Side-chain replacements in an antibody Fv against a dinitrogenase cofactor biosynthesis protein

The target was a dinitrogenase iron-molybdenum cofactor biosynthesis domain-containing protein from Arcobacteraceae.

Target sequence: MLRVVFPTNQKMSYLSVLESNFEESEYLTVLDLNGQNISDVQIIKNPHPNSAFEIVNECKQERFGVLILPENEELPLSELKKSGVSVFLTDSKKTVLDTYSDFINDKLHKLS

Starting Fv, numbered sequentially along each chain: VH: DVQLQESGPSLVKPSQTLSLTCSVTGDSINSDAWSWIRKFPGNRLEYMGYVDIIGRTYYNPSLKSRISITRDTSKNQYYLDLNSVTTEDTATYYCANLPRGYWGQGTLVTVSA VL: DIVLTQSPATLSVTPGNSVSLSCRASQSIRNNLHWYQQKSHESPRLLIKYASTLESGIPSRFRGRGRGTRFRLSINSVETEDFGMYFCQQVSELSLTFGGGTKLEIK

Predicted complex (target, then binder):
């Protein structure tokens, strides 16, 4: 089961729109995927980790596998990759649902 | 082009169940979330709830004991059931896909003895 | 629930003049506010998303402003097709709520 994470400022499940970055987002919207199908949706208050170590530790504790960004944000990509966390960039702000559709259809840009 | 069309009775007696159908064309209902909204006399709009792509529902707490939203993906339809209606449930009912701004034409349902 | 208070309830205007409609939220909703127009016997029409983003096909005389708890919809040089009801809607959290509306009518 894969957990895909989106920065959001709404509590509207996957109808929420992606916020510009994780640093400023009030919430994390988390999709649990079984294969390519959504099996659950959660809204978590963003703890705002403020170091590479805290970011990686949050991903480990929550078992986050993928982070989705609507804009470039300085993330510890090397440390995330070593921890098995992938980061994808989307071209434009969309809902979580629309971005999920792009993700499962390989339309998002993967950051290394 | 996505189109939504409400159908069902225009007159319902108090204490009965109001049942409406939304028929969707131009998109599959299992690829998005679909809502019901109503507009009372006097122009007050009320969000009622939705059904989503995994069949989960959200209901406005003011209606939660009386409302049911279901879907039939094989017919590309979703449904509203509102139990135990009173004259205060008289309104124009809309089905809608709110993120994309698609609304049905609306159907007036009058609750009267 | 987040309460949206629209004012004025009715606004009379001569075509060609400009108007501003207000919507106030009971708590901060950031920019999570939409504006709709609804003419008689029609479905609501989305005008503005997220306080200030004009929807495709909506005339540029419509402008949205605001953030937090105070929002305005402006119509520059009102045209005859603009008369009708205007609603704000918060999209910050479920349950979604709407303002009570402002009726824009010919003076």
């Amino acid at each position: 089961m894969l957990r895909v994470v989106f920065p959001t400022n709404q509590k509207m499940s996957y109808l929420s729109v992606l916020e510009s970055n994780f640093e400023e987002s009030e919430y994390l919207t988390v999709l649990d995927l079984n294969g390519q199908n959504i099996s659950d949706v959660q809204i978590i208050k963003n703890p705002h980790p403020n170091s590479a170590f805290e970011i990686v530790n949050e991903c480990k504790q929550e078992r986050f596998g993928v982070l989705i960004l609507p804009e470039n944000e300085e993330l510890p990509l090397s440390e995330l990759k070593k921890s098995g966390v992938s980061v994808f960039l989307t071209d434009s702000k969309k809902t979580v649902l629309d971005t999920y559709s792009d993700f499962i259809n390989d339309k998002l840009h993967k950051l290394s | 082009d996505v189109q939504l069309q409400e159908s069902g009775p225009s007159l319902v007696k108090p204490s009965q169940t109001l049942s409406l159908t939304c028929s969707v064309t131009g998109d599959s209902i299992n690829s998005d979330a679909w809502s019901w909204i109503r507009k009372f006399p006097g122009n007050r709009l009320e969000y009622m709830g939705y059904v989503d792509i995994i069949g989960r529902t959200y209901y406005n707490p003011s209606l939660k004991s009386r409302i049911s939203i279901t879907r039939d993906t094989s017919k590309n339809q979703y449904y509203l059931d509102l139990n135990s209606v009173t004259t205060e449930d008289t309104a124009t009912y809309y089905c809608a896909n709110l993120p994309r701004g698609y609304w049905g034409q609306g159907t007036l349902v009058t609750v009267s003895a | 629930d987040i309460v949206l208070t629209q004012s004025p309830a009715t606004l009379s205007v001569t075509p060609g003049n400009s108007v501003s409609l207000s919507c106030r939220a009971s708590q901060s909703i950031r920019n999570n506010l939409h504006w709709y127009q609804q003419k008689s016997h029609e479905s609501p029409r989305l005008l503005i998303k997220y306080a200030s983003t004009l929807e495709s096909g909506i005339p540029s005389r419509f402008r949205g402003r605001g953030r937090g708890t105070r929002f305005r919809l402006s119509i520059n040089s009102v045209e005859t097709e603009d008369f009708g009801m205007y609603f704000c809607q918060q999209v910050s959290e479920l349950s979604l709520t709407f303002g009570g509306g402002t009726k824009l009518e010919i003076k």

All structures and binding outcomes were predicted from modeled complexes, not measured.

Trial 1. Tryptophan in place of VH Arg56, with tyrosine in place of VL Glu93, was predicted to be severely damaging. Arg56 in CDR-H2 had formed a salt bridge with target Asp40, and Glu93 in CDR-L3 another with target Lys11. The variant could not be placed reliably, perhaps because neutral rings supplied neither charge. The starting Fv remained the parent sequence.

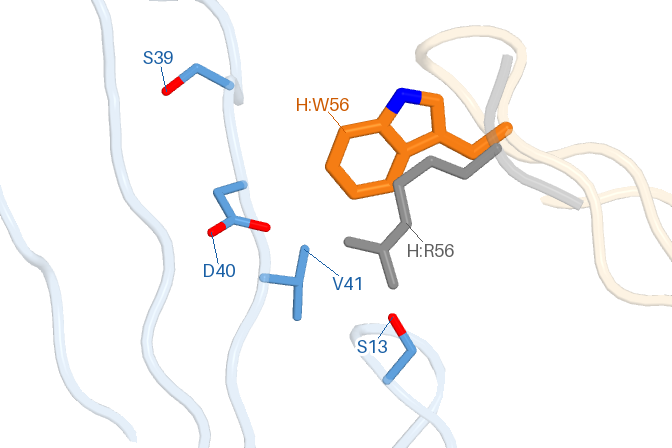
Tryptophan (orange) in place of VH Arg56 (gray), with target Ser13, Ser39, Asp40 and Val41 (blue). Only one of the repeated predictions is pictured each time, with dashes for its possible hydrogen bonds; the description keeps to bonds found in a majority of the models.

Trial 2. With arginine in place of VH Pro99 and glutamine in place of VL Ser92, the variant outperformed the parent sequence in silico. In CDR-H3, proline had only grazed target Leu15, whereas arginine lay against target Thr95 and formed a salt bridge with target Asp98. Gln92 kept the main-chain hydrogen bond to target Lys11 and added a bond to the backbone of target Asn9. Either longer polar side chain could have contributed, and both were carried forward.

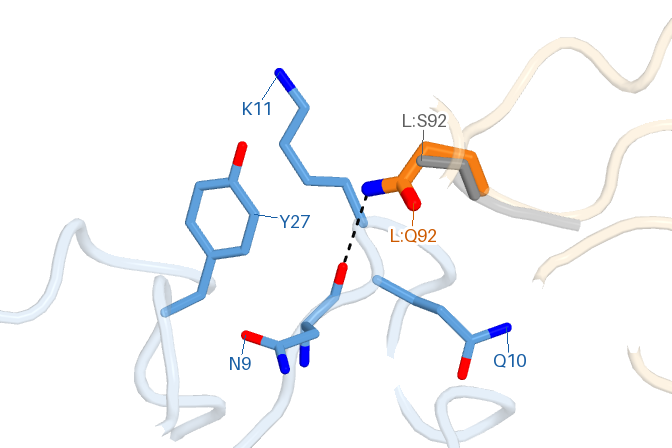
Glutamine in place of VL Ser92, with target Asn9, Gln10, Lys11 and Tyr27.

Trial 3. Phenylalanine in place of VL Leu94 was predicted to be advantageous and was retained. Both residues made a main-chain hydrogen bond with target Lys11 and rested against target Met12, but the larger ring may have covered the methionine better. Elsewhere, VH Arg99 gained contact with target Leu97, and VH Ala33 lost contact with target Leu15.

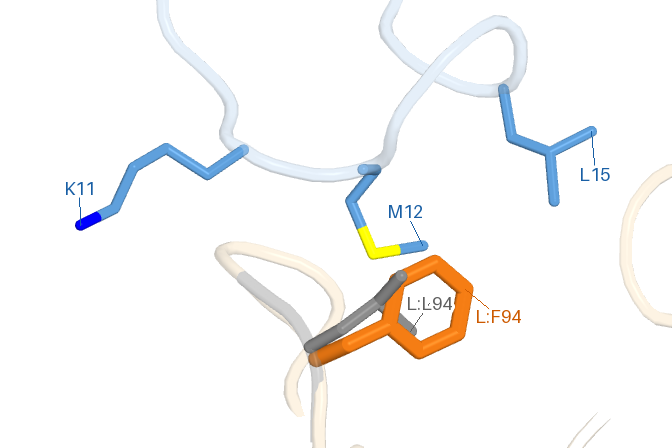
Phenylalanine in place of VL Leu94, with target Lys11, Met12 and Leu15.

Trial 4. Glutamate in place of VH Ala33, in CDR-H1, was predicted to be tolerated, with no clear gain. Alanine had touched target Tyr14, and glutamate reached target Leu15 as well. The cost of putting a charge beside hydrophobic residues may have offset the added contact. Alanine was kept.

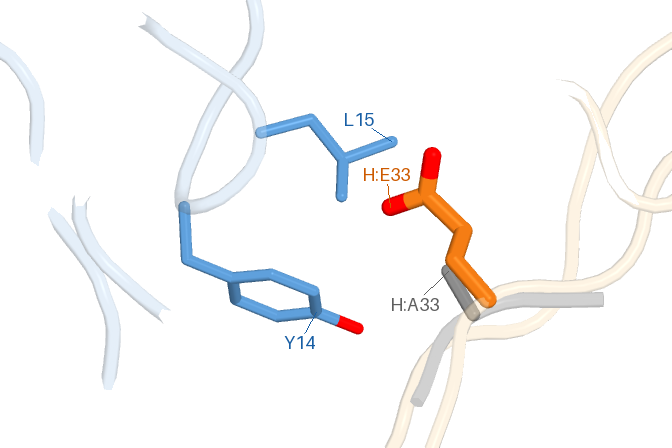
Glutamate in place of VH Ala33, with target Tyr14 and Leu15.

Trial 5. Tryptophan in place of VL Gln92 and leucine in place of VL Glu93 were together strongly disfavored by the calculation and were discarded. No dependable binding geometry emerged. The replacements removed the glutamine that bonded to the target Asn9 backbone and the charge that paired with target Lys11, suggesting that this part of CDR-L3 needed polar groups.

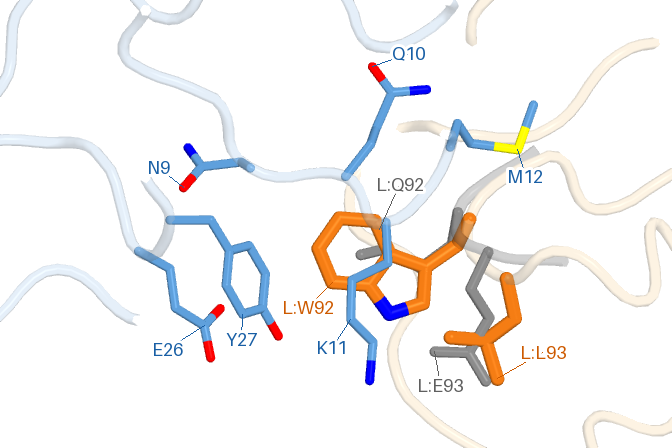
Tryptophan and leucine in place of VL Gln92 and Glu93, overlaid on the parent sequence's pose, with target Asn9 through Met12, Glu26 and Tyr27.

Trial 6. Glycine in place of VH Arg99, with serine in place of VL Gln92, was far inferior by the score. Arginine had touched target Leu15, Thr95 and Leu97 while pairing with Asp98, but glycine made no stable contact. Serine kept the main-chain bond to target Lys11 and lost the bond to Asn9. VH Ala33 also traded target Tyr14 for Leu15. Neither replacement was kept.

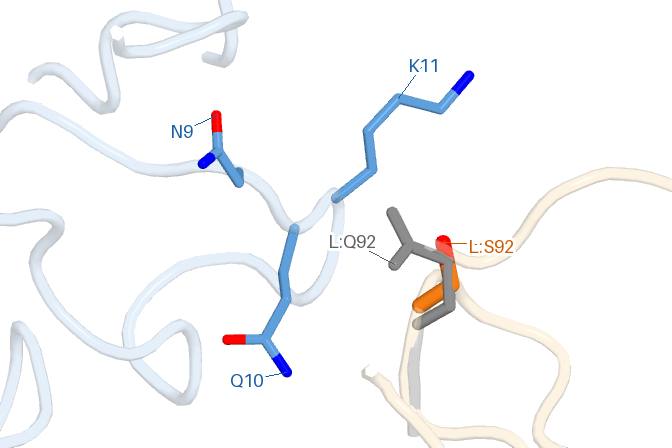
Serine in place of VL Gln92, with target Asn9, Gln10 and Lys11.

Trial 7. Leucine in place of VH Arg99, again with serine in place of VL Gln92, was predicted to be very harmful and was dropped. Leucine preserved contact with target Leu15, and VH Ile53 picked up target Leu97, but the Asp98 salt bridge and Asn9 hydrogen bond were gone. Hydrophobic contact apparently could not make up for the combined loss.

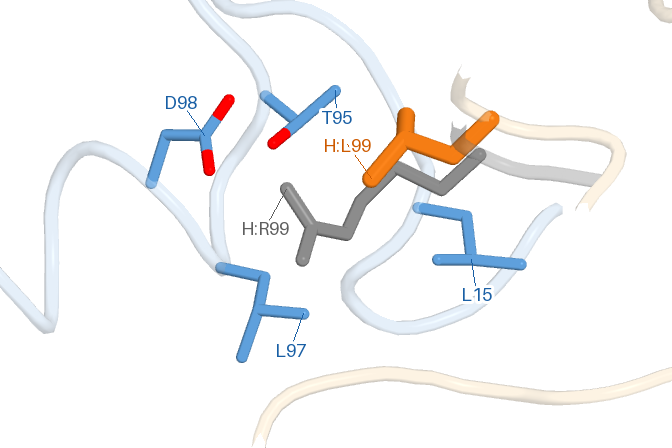
Leucine in place of VH Arg99, with target Leu15, Thr95, Leu97 and Asp98.

Trial 8. The variant with threonine in place of VH Arg99 and glutamate in place of VL Val91 underperformed by a wide margin in silico and was set aside. Threonine only brushed target Leu15 and could not pair with Asp98. Glu91 kept the main-chain bond to target Gln10 but brought a charge against Met12. Either change could have been costly.

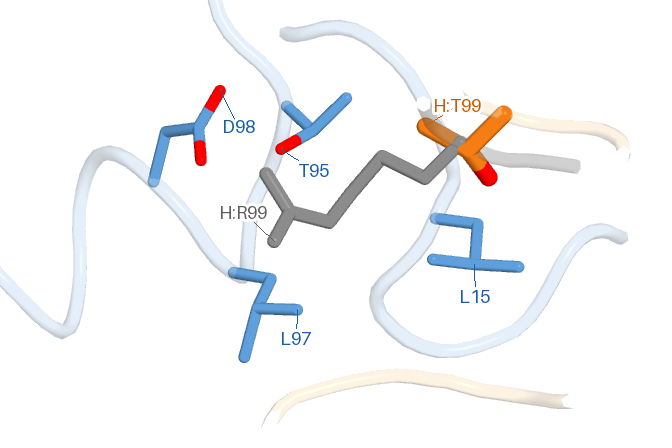
Threonine in place of VH Arg99, with target Leu15, Thr95, Leu97 and Asp98.

Trial 9. Lysine in place of VL Tyr50, in CDR-L2, was predicted to be harmful. The tyrosine had rested against target Val17, whereas lysine made only glancing contact with Val17 and Gln10. A broad ring probably suited the valine better than a flexible, charged chain, and tyrosine stayed.

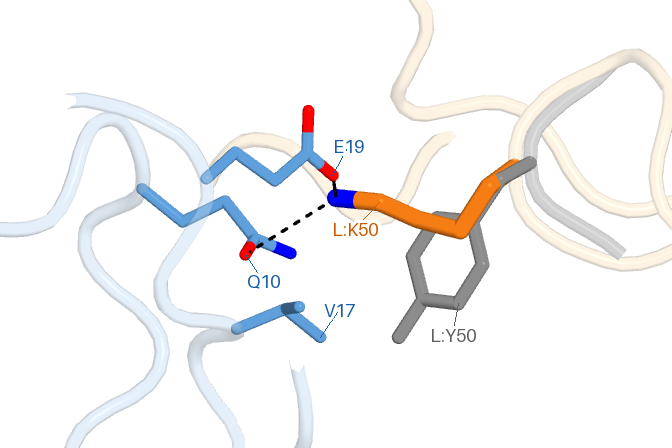
Lysine in place of VL Tyr50, with target Gln10, Val17 and Glu19.

Trial 10. Threonine in place of VH Tyr50, in CDR-H2, was predicted to be harmless but not helpful, so it was not adopted. This tyrosine had only skimmed target Ser13, and threonine made no lasting contact. New hydrogen bonds, from VH Arg56 to the target Val41 backbone and from VH Tyr58 to target Ser13, may have offset any small loss.

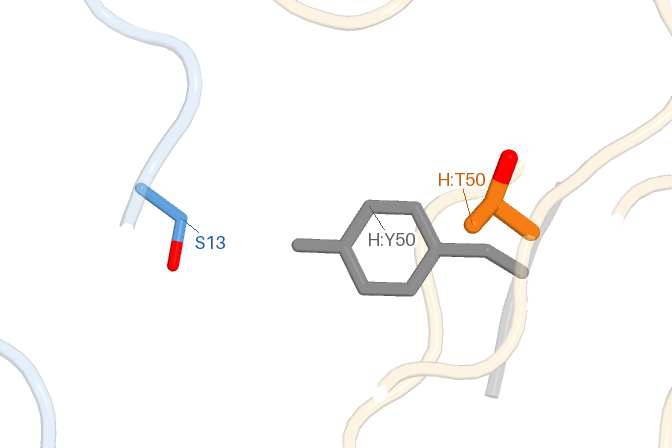
Threonine in place of VH Tyr50, with target Ser13.

Trial 11. Threonine in place of VH Ala33, with lysine in place of VH Arg56, was superior by the score, and both entered the parent sequence. Lysine preserved the salt bridge with target Asp40 and added a hydrogen bond to the target Ser39 backbone. Threonine touched target Tyr14 and Leu15 only lightly, while VH Ile53 gained contact with target Leu97 and lost a main-chain bond to Tyr14. The benefit could not be assigned to either replacement alone.

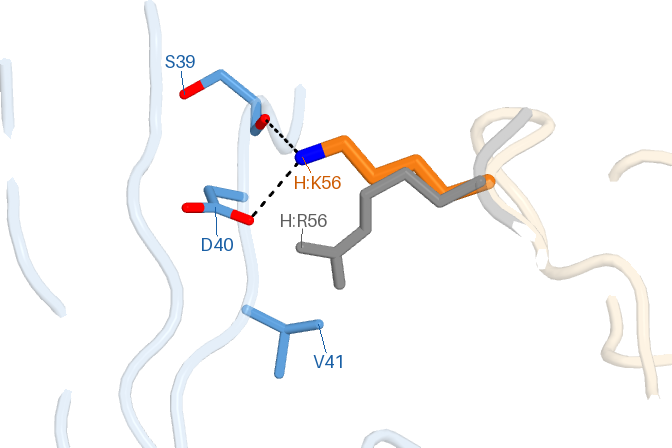
Lysine in place of VH Arg56, with target Ser39, Asp40 and Val41.

Trial 12. The calculation disfavored leucine in place of VL Asn32 combined with glutamine in place of VL Tyr50, and neither was kept. Leu32 in CDR-L1 still touched target Gln10 but could not reproduce asparagine's hydrogen bond to it. Gln50, like lysine earlier, largely lost the contact with target Val17. The bond from VH Lys56 to target Ser39 also disappeared.

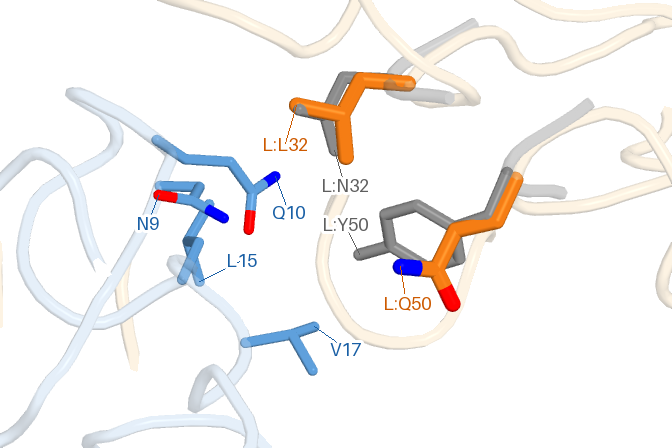
Leucine and glutamine in place of VL Asn32 and Tyr50, with target Asn9, Gln10, Leu15 and Val17.

Trial 13. Valine in place of both VH Thr33 and VL Leu96 was predicted to be helpful, and the pair was carried forward. Val33 settled against target Tyr14 and Leu15, plausibly because a methyl group suited them better than threonine's hydroxyl. Val96 in CDR-L3 maintained leucine's contact with target Met12. The separate contributions were unresolved.

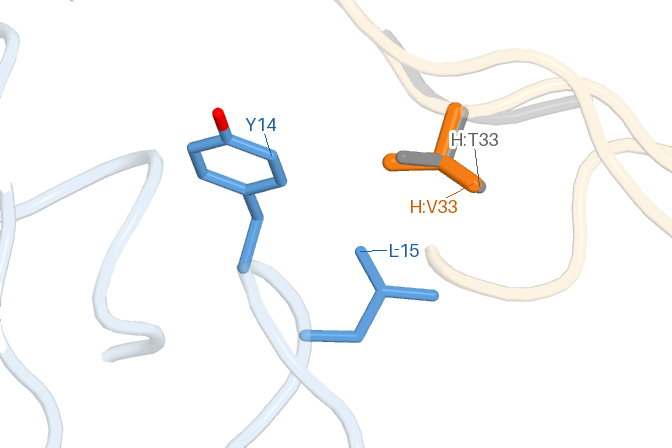
Valine in place of VH Thr33, with target Tyr14 and Leu15.

Trial 14. Methionine in place of VH Asp52, with valine in place of VL Phe94, was predicted to be highly damaging and was discarded. The contacts did not explain this: position 52 still touched target Tyr14, position 94 still engaged target Lys11 and Met12, and VH Ile53 regained its bond to Tyr14. Poorer coverage of Met12 by the small valine was one possibility.

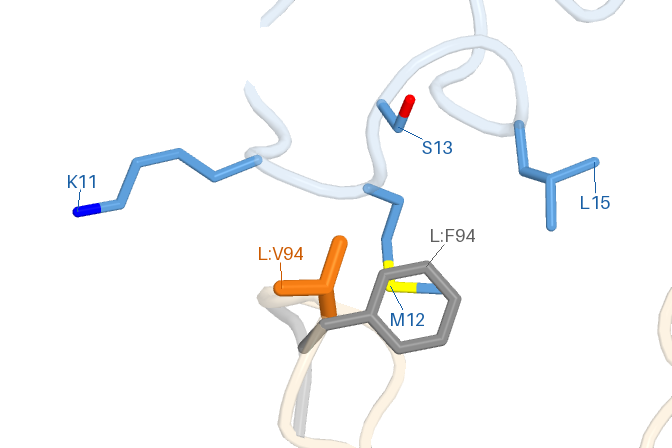
Valine in place of VL Phe94, with target Lys11, Met12, Ser13 and Leu15.

Trial 15. Alanine in place of VH Ser31 and isoleucine in place of VL Val91 were together about neutral by the score, leaving the parent sequence unchanged. Either residue at VH 31 made only marginal contact with target Leu97. Isoleucine, chemically much like valine, kept both the main-chain bond to target Gln10 and the contact with Met12.

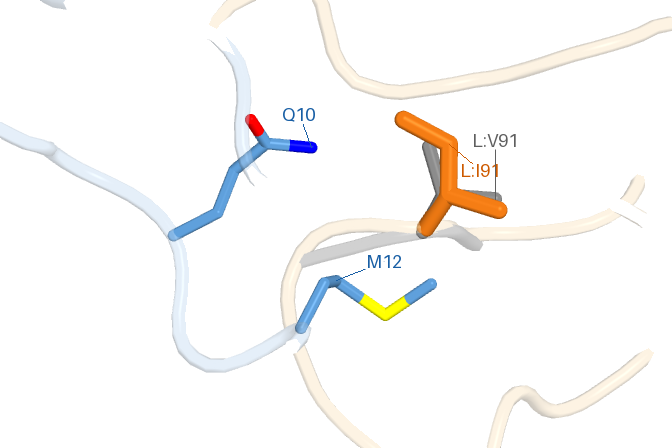
Isoleucine in place of VL Val91, with target Gln10 and Met12.

Trial 16. With phenylalanine in place of VH Leu98 and lysine in place of VH Arg99, the variant underperformed in silico and was not pursued. Leucine had scarcely reached target Leu15, whereas phenylalanine lay against both Leu15 and Met12. Lysine kept the salt bridge with target Asp98 but lost arginine's contact with Leu15. Charge alone may have been insufficient, or the ring may have crowded CDR-H3.

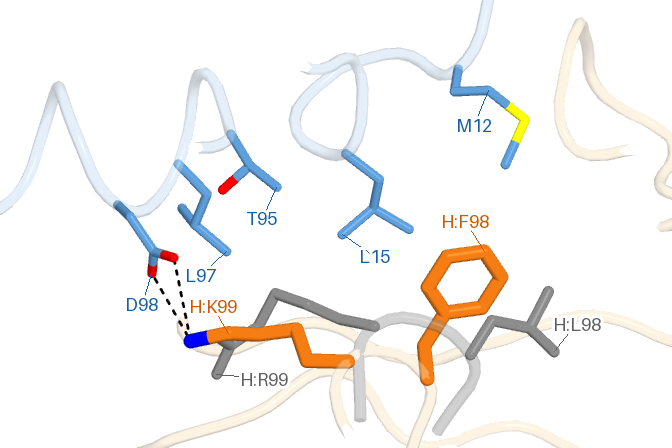
Phenylalanine and lysine in place of VH Leu98 and Arg99, with target Met12, Leu15, Thr95, Leu97 and Asp98.

Trial 17. Glutamate in place of VL Phe94 was inferior by the score, and phenylalanine was retained. The main-chain bond to target Lys11 and the contact with Met12 persisted, but neighboring VL Glu93 lost its salt bridge to Lys11. A second acid probably disturbed that pairing and made a poor partner for methionine.

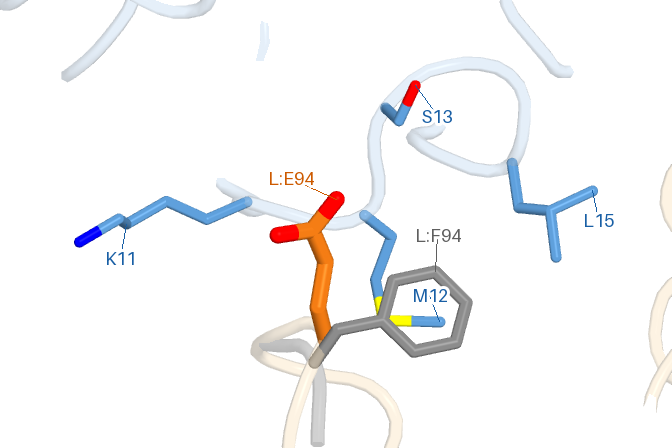
Glutamate in place of VL Phe94, with target Lys11, Met12, Ser13 and Leu15.

Trial 18. Glutamate in place of VH Val33, with serine in place of VL Gln92, was strongly disfavored by the calculation and was dropped. Glutamate kept contact with target Leu15 but lost Tyr14, and serine again gave up the bond to target Asn9. VH Arg99 regained contact with target Leu97, evidently without compensating. Every return to Ser92 had fared poorly, although it was never tested alone.

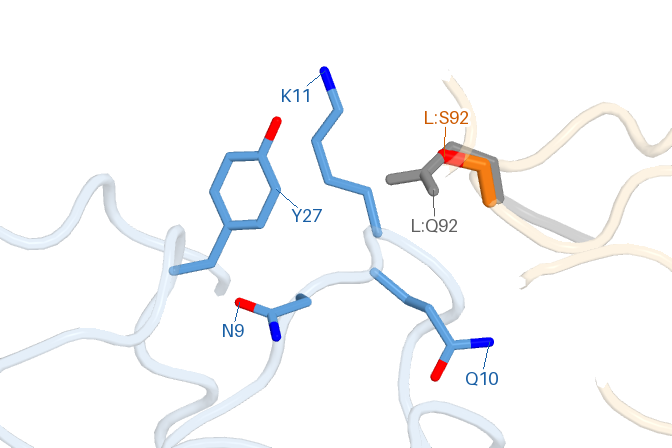
Serine in place of VL Gln92, with target Asn9, Gln10, Lys11 and Tyr27.

The best design came from trial 13 and carried VH Val33, Lys56 and Arg99 with VL Gln92, Phe94 and Val96. It was far superior to the starting Fv by the score, and its interface was modeled with confidence.

Final Fv: VH: DVQLQESGPSLVKPSQTLSLTCSVTGDSINSDVWSWIRKFPGNRLEYMGYVDIIGKTYYNPSLKSRISITRDTSKNQYYLDLNSVTTEDTATYYCANLRRGYWGQGTLVTVSA VL: DIVLTQSPATLSVTPGNSVSLSCRASQSIRNNLHWYQQKSHESPRLLIKYASTLESGIPSRFRGRGRGTRFRLSINSVETEDFGMYFCQQVQEFSVTFGGGTKLEIK

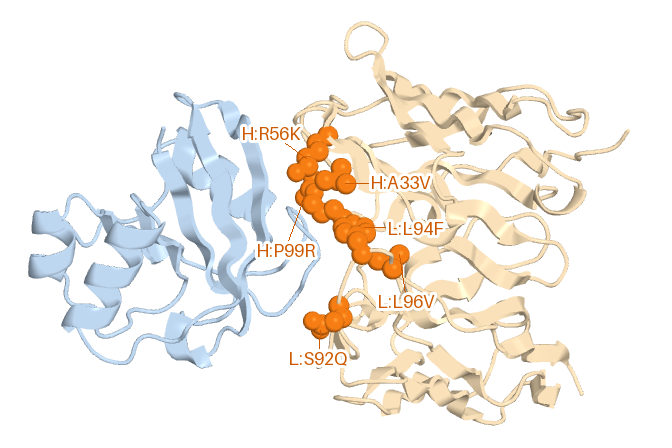
The final complex, with the target pale blue, the Fv pale orange and side chains differing from the start as orange spheres.

The predictions favored polar partners for the target loop from Asn9 to Lys11: VL Arg30 and Gln92 for the Asn9 backbone, VL Asn32 for Gln10, and the CDR-L3 main chain for Gln10 and Lys11. They also favored complementary charges, pairing VL Glu93 with target Lys11, VL Arg30 with target Glu26, VH Lys56 or Arg56 with target Asp40, and VH Arg99 with target Asp98.

Nonpolar or aromatic side chains were preferred elsewhere. Target Met12 was met by phenylalanine at VL 94 and aliphatic residues at VL 91 and 96, target Tyr14 and Leu15 by VH Val33, and target Val17 by VL Tyr50. VH Asp52, Ile53 and Ile54 completed the contact with target Tyr14, Leu97 and Ile38.

Single replacements argued against an acid at VL 94 or lysine at VL 50. Paired replacements argued, less specifically, against removing the salt-bridging charges or exchanging VH Arg99 or VL Gln92 for the alternatives tried.